Interviewer: The target is a RidA family protein from Epibacterium ulvae: MKISRQQIVAYVSVRFSGGSSGEQTEAVLQIMKQALEGAGSSMEKVVKVTIYVTDAAHFGPVNEVYERYLSALYPVRSLIAVDAWPLPFDVEIDCIAEV

The starting binder is an antibody Fv: VH: QVQLVQSGAEVKKPGSSVKVSCKASGGNFNINIFGWVRQAPGQGLEWVGSVIPVLDYTNYARKFQGRVTITADKSSNIAYMELTSLRFEDTAVYYCARDLQEGRHIKIDVNSITMAVWGQGTTVTVSS VL: QSALTQPPSASGSPGQSVTISCTGTYNNIGGHDYVSWYQQHAGKVPKLMIFEVSKRPSGVPDRFSGSKSGNTASLTVSGLQAEDEADYYCSSFDSSLDEQVFGGGTKLTVL

Folding the sequences together gives this model.
């Protein structure tokens, strides 16, 4: 069944001087939660998450943090290492959520 | 429409402090990035620092490290910049600015700000 | 002393194109795409004209364009009009300083 709903897309990227990819992920997810709530949505309404990292070595730390926020909600997830990155950060998370 | 309204002009003596406020209306204060830029008379724009309210994360230009404190009051949607140990060369117009946020696309970069919305400026004069 | 070097002035006649340069280093221009350009008319607050090297915010005419090559960013104003007379500042993030930096500004005169 296709249902037309108002959706939001949040792109949040964080780079800390000296910050780990886990710390960046924590900040991104905190911001994403507040952005969703400000738009009349919530983390529970997230249906898809895409995570981009600058190096596969970040997968472990990022996933450890992500599991604390979203694992029990089971959104569709993609985790992608990128080779060329136009902005200076280690982690970007975008999501699609229902309103 | 997003607006930034700053506190009024200040005249201060050398060695004192000033605290400039920046009231934000519209938008989502907690997730925006608020920057501070100053402009001395006849001079160019100079970075002072920034805050991200949701993270309580600040970045200060090295020139001002130790003399500047930038804060945000999430309950009132006011950002502040306090500069201590004022000198004659601190005479300037101080601007607050907010990052670009468009619709349902939220982009946050902790270290870089695209200053899309500007306050009207606060003139601070340091005079004996 | 500015971390980004701009010419102090530039000029052109109505209808012509003018390019303003902004030269820095790998740490502030060459290595990433955080370059912005601000327009400031005399006595007014700055206005964002270009961000992320070449993107225009809503409401900025397409005769304003941005680019970069190596460690030099450029703002080009085509179809020059009288109201384009203003000061123009480039800005970027400097990864070695961990802060925003500005150019010294370029006064654009329309002849």
């Amino acid at each position: 069944m296709k249902i037309s709903r108002q959706q939001i897309v949040a792109y949040v990227s964080v780079r800390f001087s000296g910050g780990s990819s886990g710390e960046q992920t924590e900040a991104v997810l905190q911001i994403m939660k507040q952005a969703l709530e400000g738009a009349g949505s919530s983390m529970e309404k997230v249906v898809k998450v895409t995570i981009y990292v600058t190096d596969a070595a970040h997968f472990g730390p990022v996933n450890e943090v992500y599991e604390r926020y979203l694992s029990a909600l089971y959104p569709v997830r993609s985790l992608i290492a990128v080779d060329a990155w136009p902005l200076p950060f280690d982690v970007e998370i975008d999501c699609i959520a229902e309103v | 429409q997003v607006q930034l309204v700053q506190s009024g002009a200040e005249v201060k003596k050398p060695g004192s402090s000033v605290k400039v406020s920046c009231k934000a209306s519209g938008g989502n204060f907690n997730i925006n990035i608020f920057g501070w830029v100053r402009q001395a008379p006849g001079q160019g724009l100079e970075w002072v620092g920034s805050v991200i309210p949701v993270l309580d994360y600040t970045n200060y230009a090295r020139k001002f490290q130790g003399r500047v404190t930038i804060t945000a009051d999430k309950s009132s949607n006011i950002a502040y910049m306090e500069l201590t140990s004022l000198r004659f060369e601190d005479t300037a117009v101080y601007y607050c600015a907010r990052d670009l946020q468009e619709g349902r696309h939220i982009k946050i970069d902790v270290n870089s700000i695209t200053m899309a919305v500007w306050g009207q400026g606060t003139t601070v004069t340091v005079s004996s | 002393q500015s971390a980004l070097t701009q010419p102090p002035s530039a000029s052109g006649s109505p209808g012509q194109s003018v390019t303003i340069s902004c030269t820095g280093t790998y740490n502030n221009i060459g290595g990433h795409d955080y370059v912005s350009w601000y327009q400031q008319h005399a006595g007014k607050v700055p206005k964002l004209m270009i961000f992320e090297v070449s993107k225009r915010p809503s409401g900025v005419p397409d005769r304003f364009s941005g680019s970069k090559s190596g460690n030099t960013a450029s703002l080009t104003v085509s179809g020059l009009q009288a109201e384009d007379e203003a000061d123009y500042y480039c800005s970027s993030f400097d990864s070695s300083l961990d802060e925003q930096v500005f150019g010294g500004g370029t006064k654009l005169t329309v002849l």

Where do they meet?

Designer: Along a target strand around Tyr11 to Arg15, the loop at Phe16, a helix bearing Ile31, Gln34 and Ala35, and the Leu87 loop. The structures are modeled, so every binding effect is a prediction. HC and LC mark the binder's heavy and light chains, each numbered sequentially; unmarked residues are the target's.

Interviewer: The first step is HC I31V+R104N+V110S+N111R. HC Ile31 rests on the helix, while in CDR-H3, HC Arg104 touches Ile8, HC Val110 touches Phe16 and HC Asn111 grazes Ser17. What's the predicted outcome?

Designer: An improvement, making this the current lead. HC Val31 keeps the helix contacts. HC Asn104 hydrogen-bonds to the Val9 and Tyr11 backbone, HC Ser110 to Ser17 and the Arg15 backbone, and HC Arg111 to the Pro88 backbone. These bonds probably anchor the loop, though no swap is isolated.

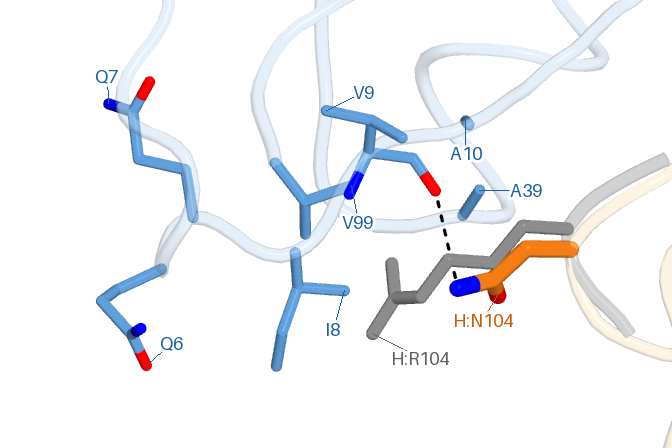
HC R104N near Ile8, Val9 and Ala10, with the old side chain gray, the new one orange and target residues blue. These views use one predicted model apiece and draw its polar contacts as dashes; a bond that most other predictions lack is treated as absent in the text.

Interviewer: Take HC N28F+L55F+N104G+S110Y. HC Asn28 bonds to the Gln34 backbone, HC Leu55 nestles between Phe16 and the helix, and the other two make those new bonds. Is this expected to outperform the current lead?

Designer: No, it underperforms badly, and no reliable pose emerges. Three new rings may crowd the interface while polar anchors disappear.

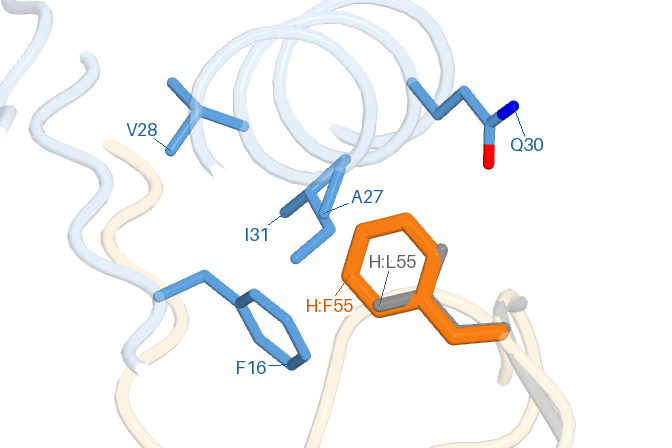
HC L55F laid onto the earlier pose, near Phe16, Ala27, Gln30 and Ile31.

Interviewer: In CDR-H2, HC Ile52 has no stable contact and HC Tyr57 leans on Phe16. Does HC I52V+Y57L give better predicted affinity?

Designer: No, poorer. HC Val52 stays out of contact and HC Leu57 still meets Phe16, but HC Leu55 leaves Gln30 and CDR-H3 loses its backbone bonds to Tyr11. Smaller side chains may let the binder shift.

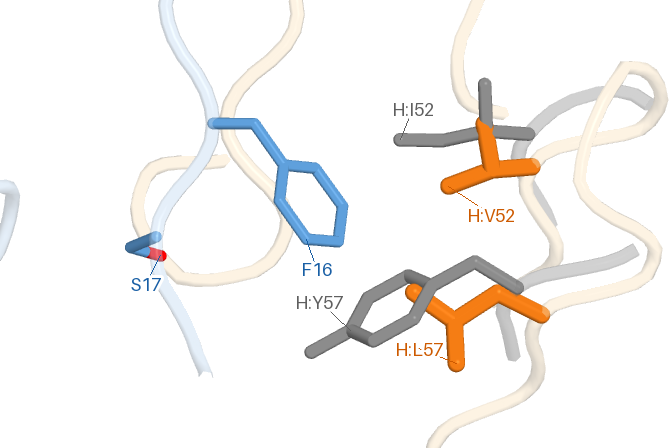
HC I52V+Y57L near Phe16 and Ser17.

Interviewer: Next is HC I108V+D109Y+R111W with LC G31R. HC Ile108 pairs with the strand and touches Val14 and Ile31, HC Asp109 salt-bridges Arg15, HC Arg111 meets Ser17 and Pro88, and LC Gly31 skims Pro86. Is this bad news for modeled binding?

Designer: Neither good nor bad, so the current lead stays. HC Val108 loses Val14, HC Tyr109 lies against Ser13 and Arg15, HC Trp111 meets Arg15, Leu87 and Phe89, and LC Arg31 bonds to the Pro86 backbone. The new contacts may offset the lost salt bridge.

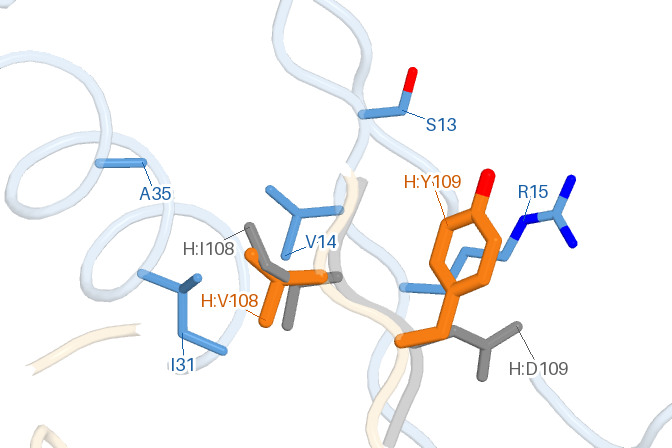
HC I108V+D109Y near Ser13, Val14, Arg15 and Ile31.

Interviewer: HC Asn30 bonds to Gln34, HC Ser110 and HC Arg111 hold Ser17, and LC Gly31 is near Pro86. What's the computed outcome of HC N30Y+S110T+R111E with LC G31E?

Designer: A large reduction, with no dependable pose. Threonine's extra methyl or the charge reversal might disturb the grip around Ser17, but any of the swaps could be responsible.

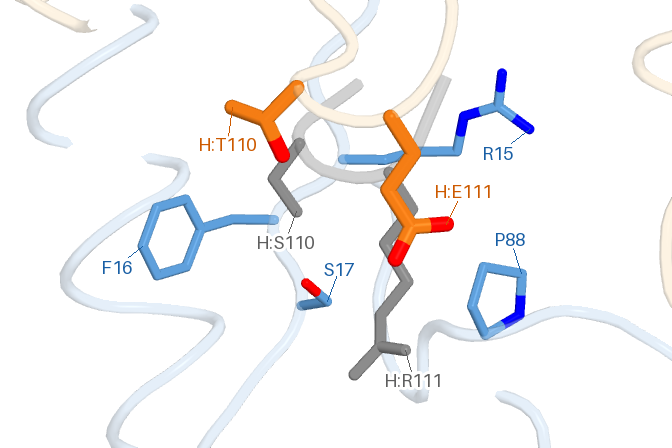
HC S110T+R111E near Arg15, Phe16, Ser17 and Pro88.

Interviewer: HC D109A alone replaces Arg15's salt-bridge partner. Is it expected to beat the current lead?

Designer: No, it falls far behind, and its placement is uncertain. Alanine offers neither aspartate's charge nor tyrosine's broad surface, which probably leaves Arg15 unsupported.

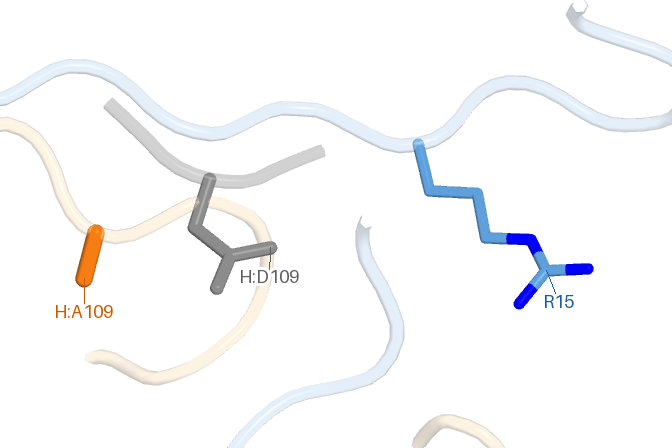
HC D109A beside Arg15.

Interviewer: HC Asn30 has its Gln34 bond, and LC Asp33 has no lasting contact. Does HC N30D with LC D33N raise predicted affinity?

Designer: No, it lowers it. HC Asp30 only brushes Gln34, and LC Asn33 remains uninvolved. LC His32 gains Leu87, but HC Arg111 loses its Pro88 bond. Aspartate lacks asparagine's side-chain hydrogen-bond donor, which may contribute.

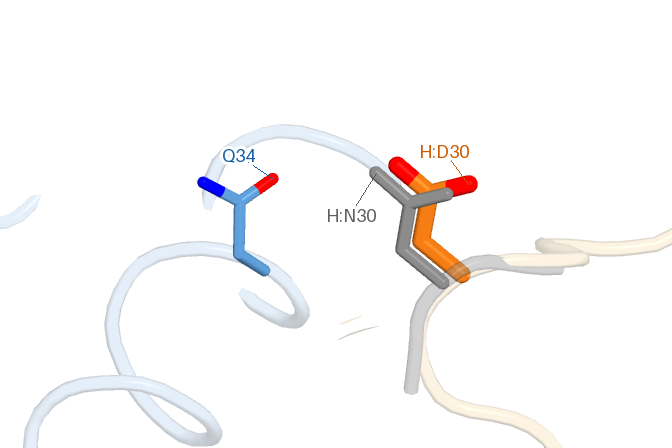
HC N30D beside Gln34.

Interviewer: In CDR-H1, HC Asn28 bonds to the Gln34 backbone, and HC Val31 touches Ile31, Gln34 and Ala35. Is HC N28I+V31L bad news in the model?

Designer: Yes, binding is predicted to weaken. HC Ile28 loses the bond and just grazes Gly38. HC Leu31 keeps the same partners, but the distant salt bridge to Arg15 goes. Losing an anchor or adding bulk at the helix may tilt the binder.

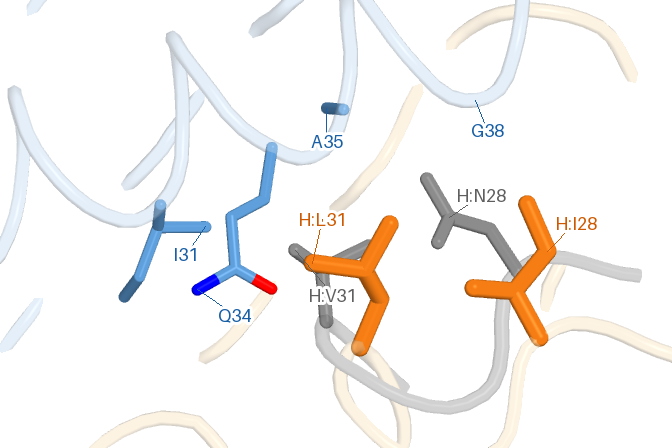
HC N28I+V31L near Ile31, Gln34, Ala35 and Gly38.

Interviewer: HC His105 rests on Tyr11, and HC Ile106 pairs with the Tyr11 and Ser13 backbone while touching Val12 and Ala35. What's the predicted outcome of HC H105R+I106T?

Designer: No meaningful shift, so neither swap is kept. HC Arg105 finds no consistent partner and HC Thr106 retains only Ala35. The contacts don't explain why those losses cost so little.

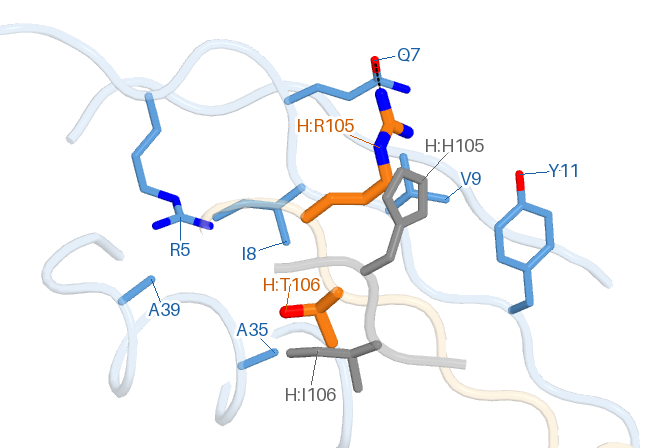
HC H105R+I106T near Val9, Tyr11, Ala35 and Ala39.

Interviewer: Back to the aspartate bridging to Arg15. Should we expect HC D109L to outperform the current lead?

Designer: No, it underperforms. Leucine touches Arg15 without pairing with its charge, and HC Arg111 lets go of Ser17 and Pro88. The drop is milder than with alanine, suggesting that bulk partly substitutes for charge.

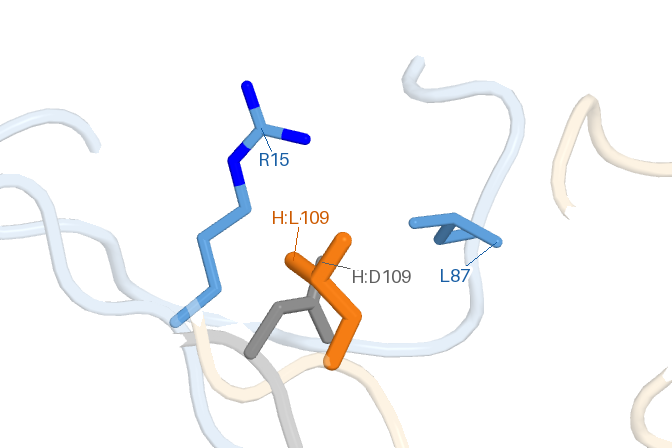
HC D109L near Arg15 and Leu87.

Interviewer: HC Asn104 bonds to the Val9 and Tyr11 backbone, and HC Ile106 lies between Val12 and Ala35. Does HC N104R+I106Y give better computed affinity?

Designer: Yes, and it becomes the current lead. The restored HC Arg104 keeps the Tyr11 bond and trades Val9 for contact with Ile8 and Ala10. HC Tyr106 preserves the strand pairing and reaches Ala39. Broader packing may be the reason, and the asparagine appears dispensable.

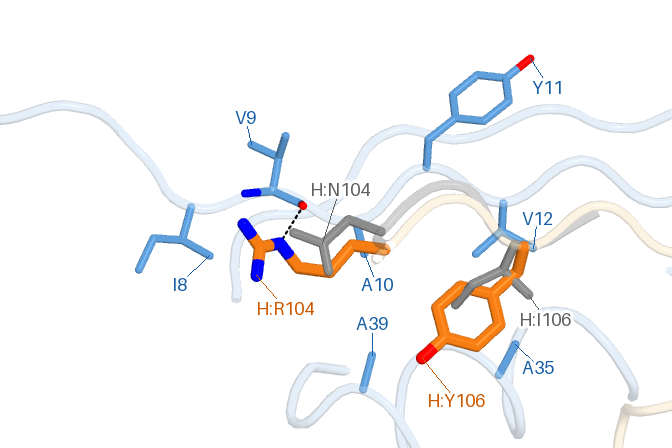
HC N104R+I106Y near Ile8, Ala10, Tyr11, Val12, Ala35 and Ala39.

Interviewer: HC Asn30 still bonds to Gln34, and HC Val31 sits against the helix. Is HC N30K+V31T bad news for predicted binding?

Designer: Yes, it does worse. HC Lys30 hardly reaches Gln34, HC Thr31 loses the target's Ile31, and HC Tyr106 loses Ala35. A hydroxyl may suit this nonpolar patch poorly, though the lysine could also matter.

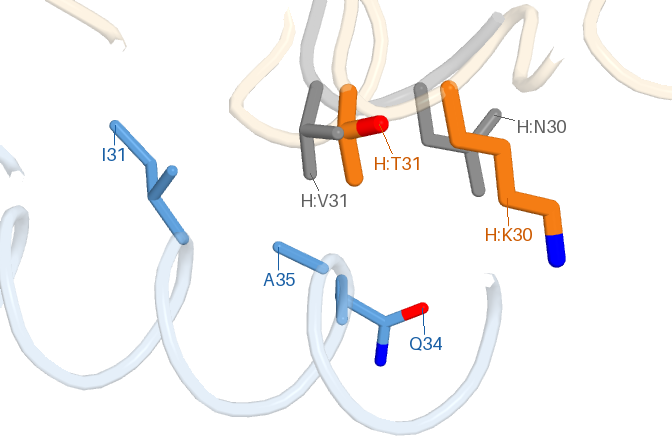
HC N30K+V31T near Ile31, Gln34 and Ala35.

Interviewer: HC Ile108 pairs with the Ser13 and Arg15 backbone and touches Val14 and Ile31. What's the modeled outcome of HC I108V alone?

Designer: Essentially no change, so isoleucine stays. Valine keeps all those contacts, suggesting that the missing carbon contributes little.

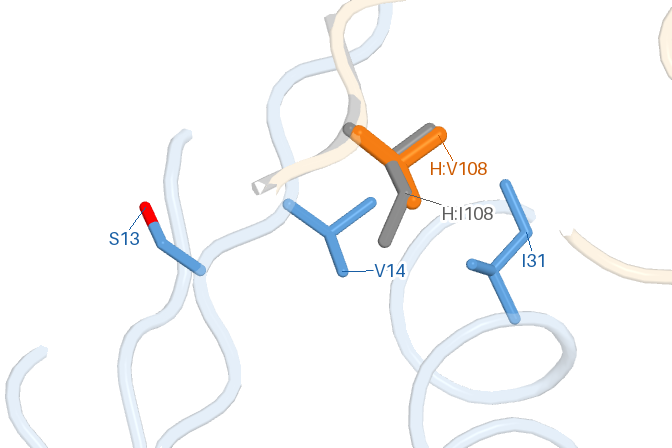
HC I108V near Ser13, Val14 and Ile31.

Interviewer: And HC I108F, at that same spot between Val14 and Ile31? Is it predicted to outperform the current lead?

Designer: It is, and it takes over. Phenylalanine keeps the same partners. HC Ile52 now meets Phe16, and HC Tyr106 exchanges Ala39 for Ile31. The ring probably fills the hydrophobic gap between strand and helix better than isoleucine or valine.

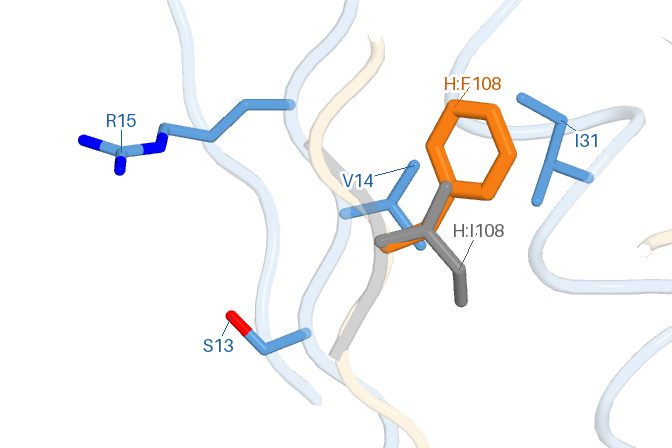
HC I108F near Ser13, Val14, Arg15 and Ile31.

Interviewer: HC Asn30 bonds to Gln34, and HC Tyr106 touches Val12, Ile31 and Ala35. Does HC N30G+Y106V improve predicted affinity?

Designer: Yes, and both swaps are kept. HC Gly30 only skims Gln34, but HC Asn28 gains a bond to it. HC Val106 retains the strand pairing, Val12 and Ala35, while LC His32 and LC Tyr34 meet Leu87. Valine favors strands and may fit better beside HC Phe108, though the swaps share the credit.

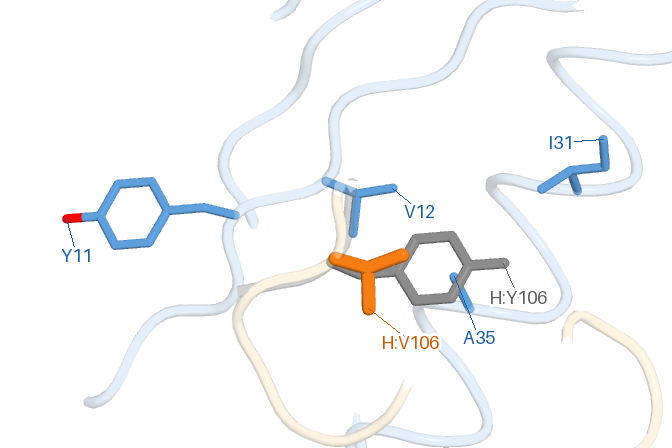
HC Y106V near Tyr11, Val12, Ile31 and Ala35.

Interviewer: Which design is best overall?

Designer: That one, carrying HC N30G+I31V+I106V+I108F+V110S+N111R. It has a confidently modeled interface and is predicted to bind far better than the start.

Its sequence is: VH: QVQLVQSGAEVKKPGSSVKVSCKASGGNFGVNIFGWVRQAPGQGLEWVGSVIPVLDYTNYARKFQGRVTITADKSSNIAYMELTSLRFEDTAVYYCARDLQEGRHVKFDSRSITMAVWGQGTTVTVSS VL: QSALTQPPSASGSPGQSVTISCTGTYNNIGGHDYVSWYQQHAGKVPKLMIFEVSKRPSGVPDRFSGSKSGNTASLTVSGLQAEDEADYYCSSFDSSLDEQVFGGGTKLTVL

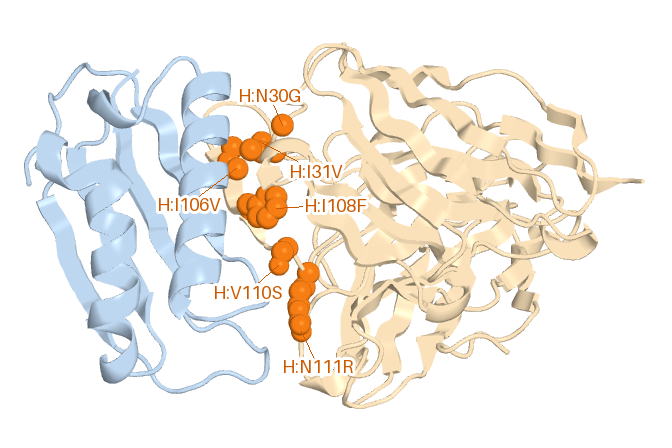
The final complex, with the target pale blue, the binder pale orange and side chains that differ from the start as orange spheres.

Interviewer: What does this target want from a binder?

Designer: The predictions favor a CDR-H3 that pairs backbone to backbone with the strand from Tyr11 to Arg15, through HC positions 104, 106, 108 and 110. Toward the helix they favor hydrophobic side chains, most clearly phenylalanine at HC 108, here accompanied by valines at HC 106 and HC 31. HC Asp109 complements Arg15, and the polar HC Ser110 and HC Arg111 hold Ser17. Around that core, HC Leu55 and HC Tyr57 cover Phe16, HC Asn28 bonds to Gln34, and LC His32 and LC Tyr34 meet Leu87.

They disfavor alanine or leucine at HC 109. More tentatively, since those swaps come in groups, they argue against shrinking the CDR-H2 side chains, enlarging HC Ser110, making HC Asn28 hydrophobic, placing a charge at HC 30, or putting leucine or threonine at HC 31.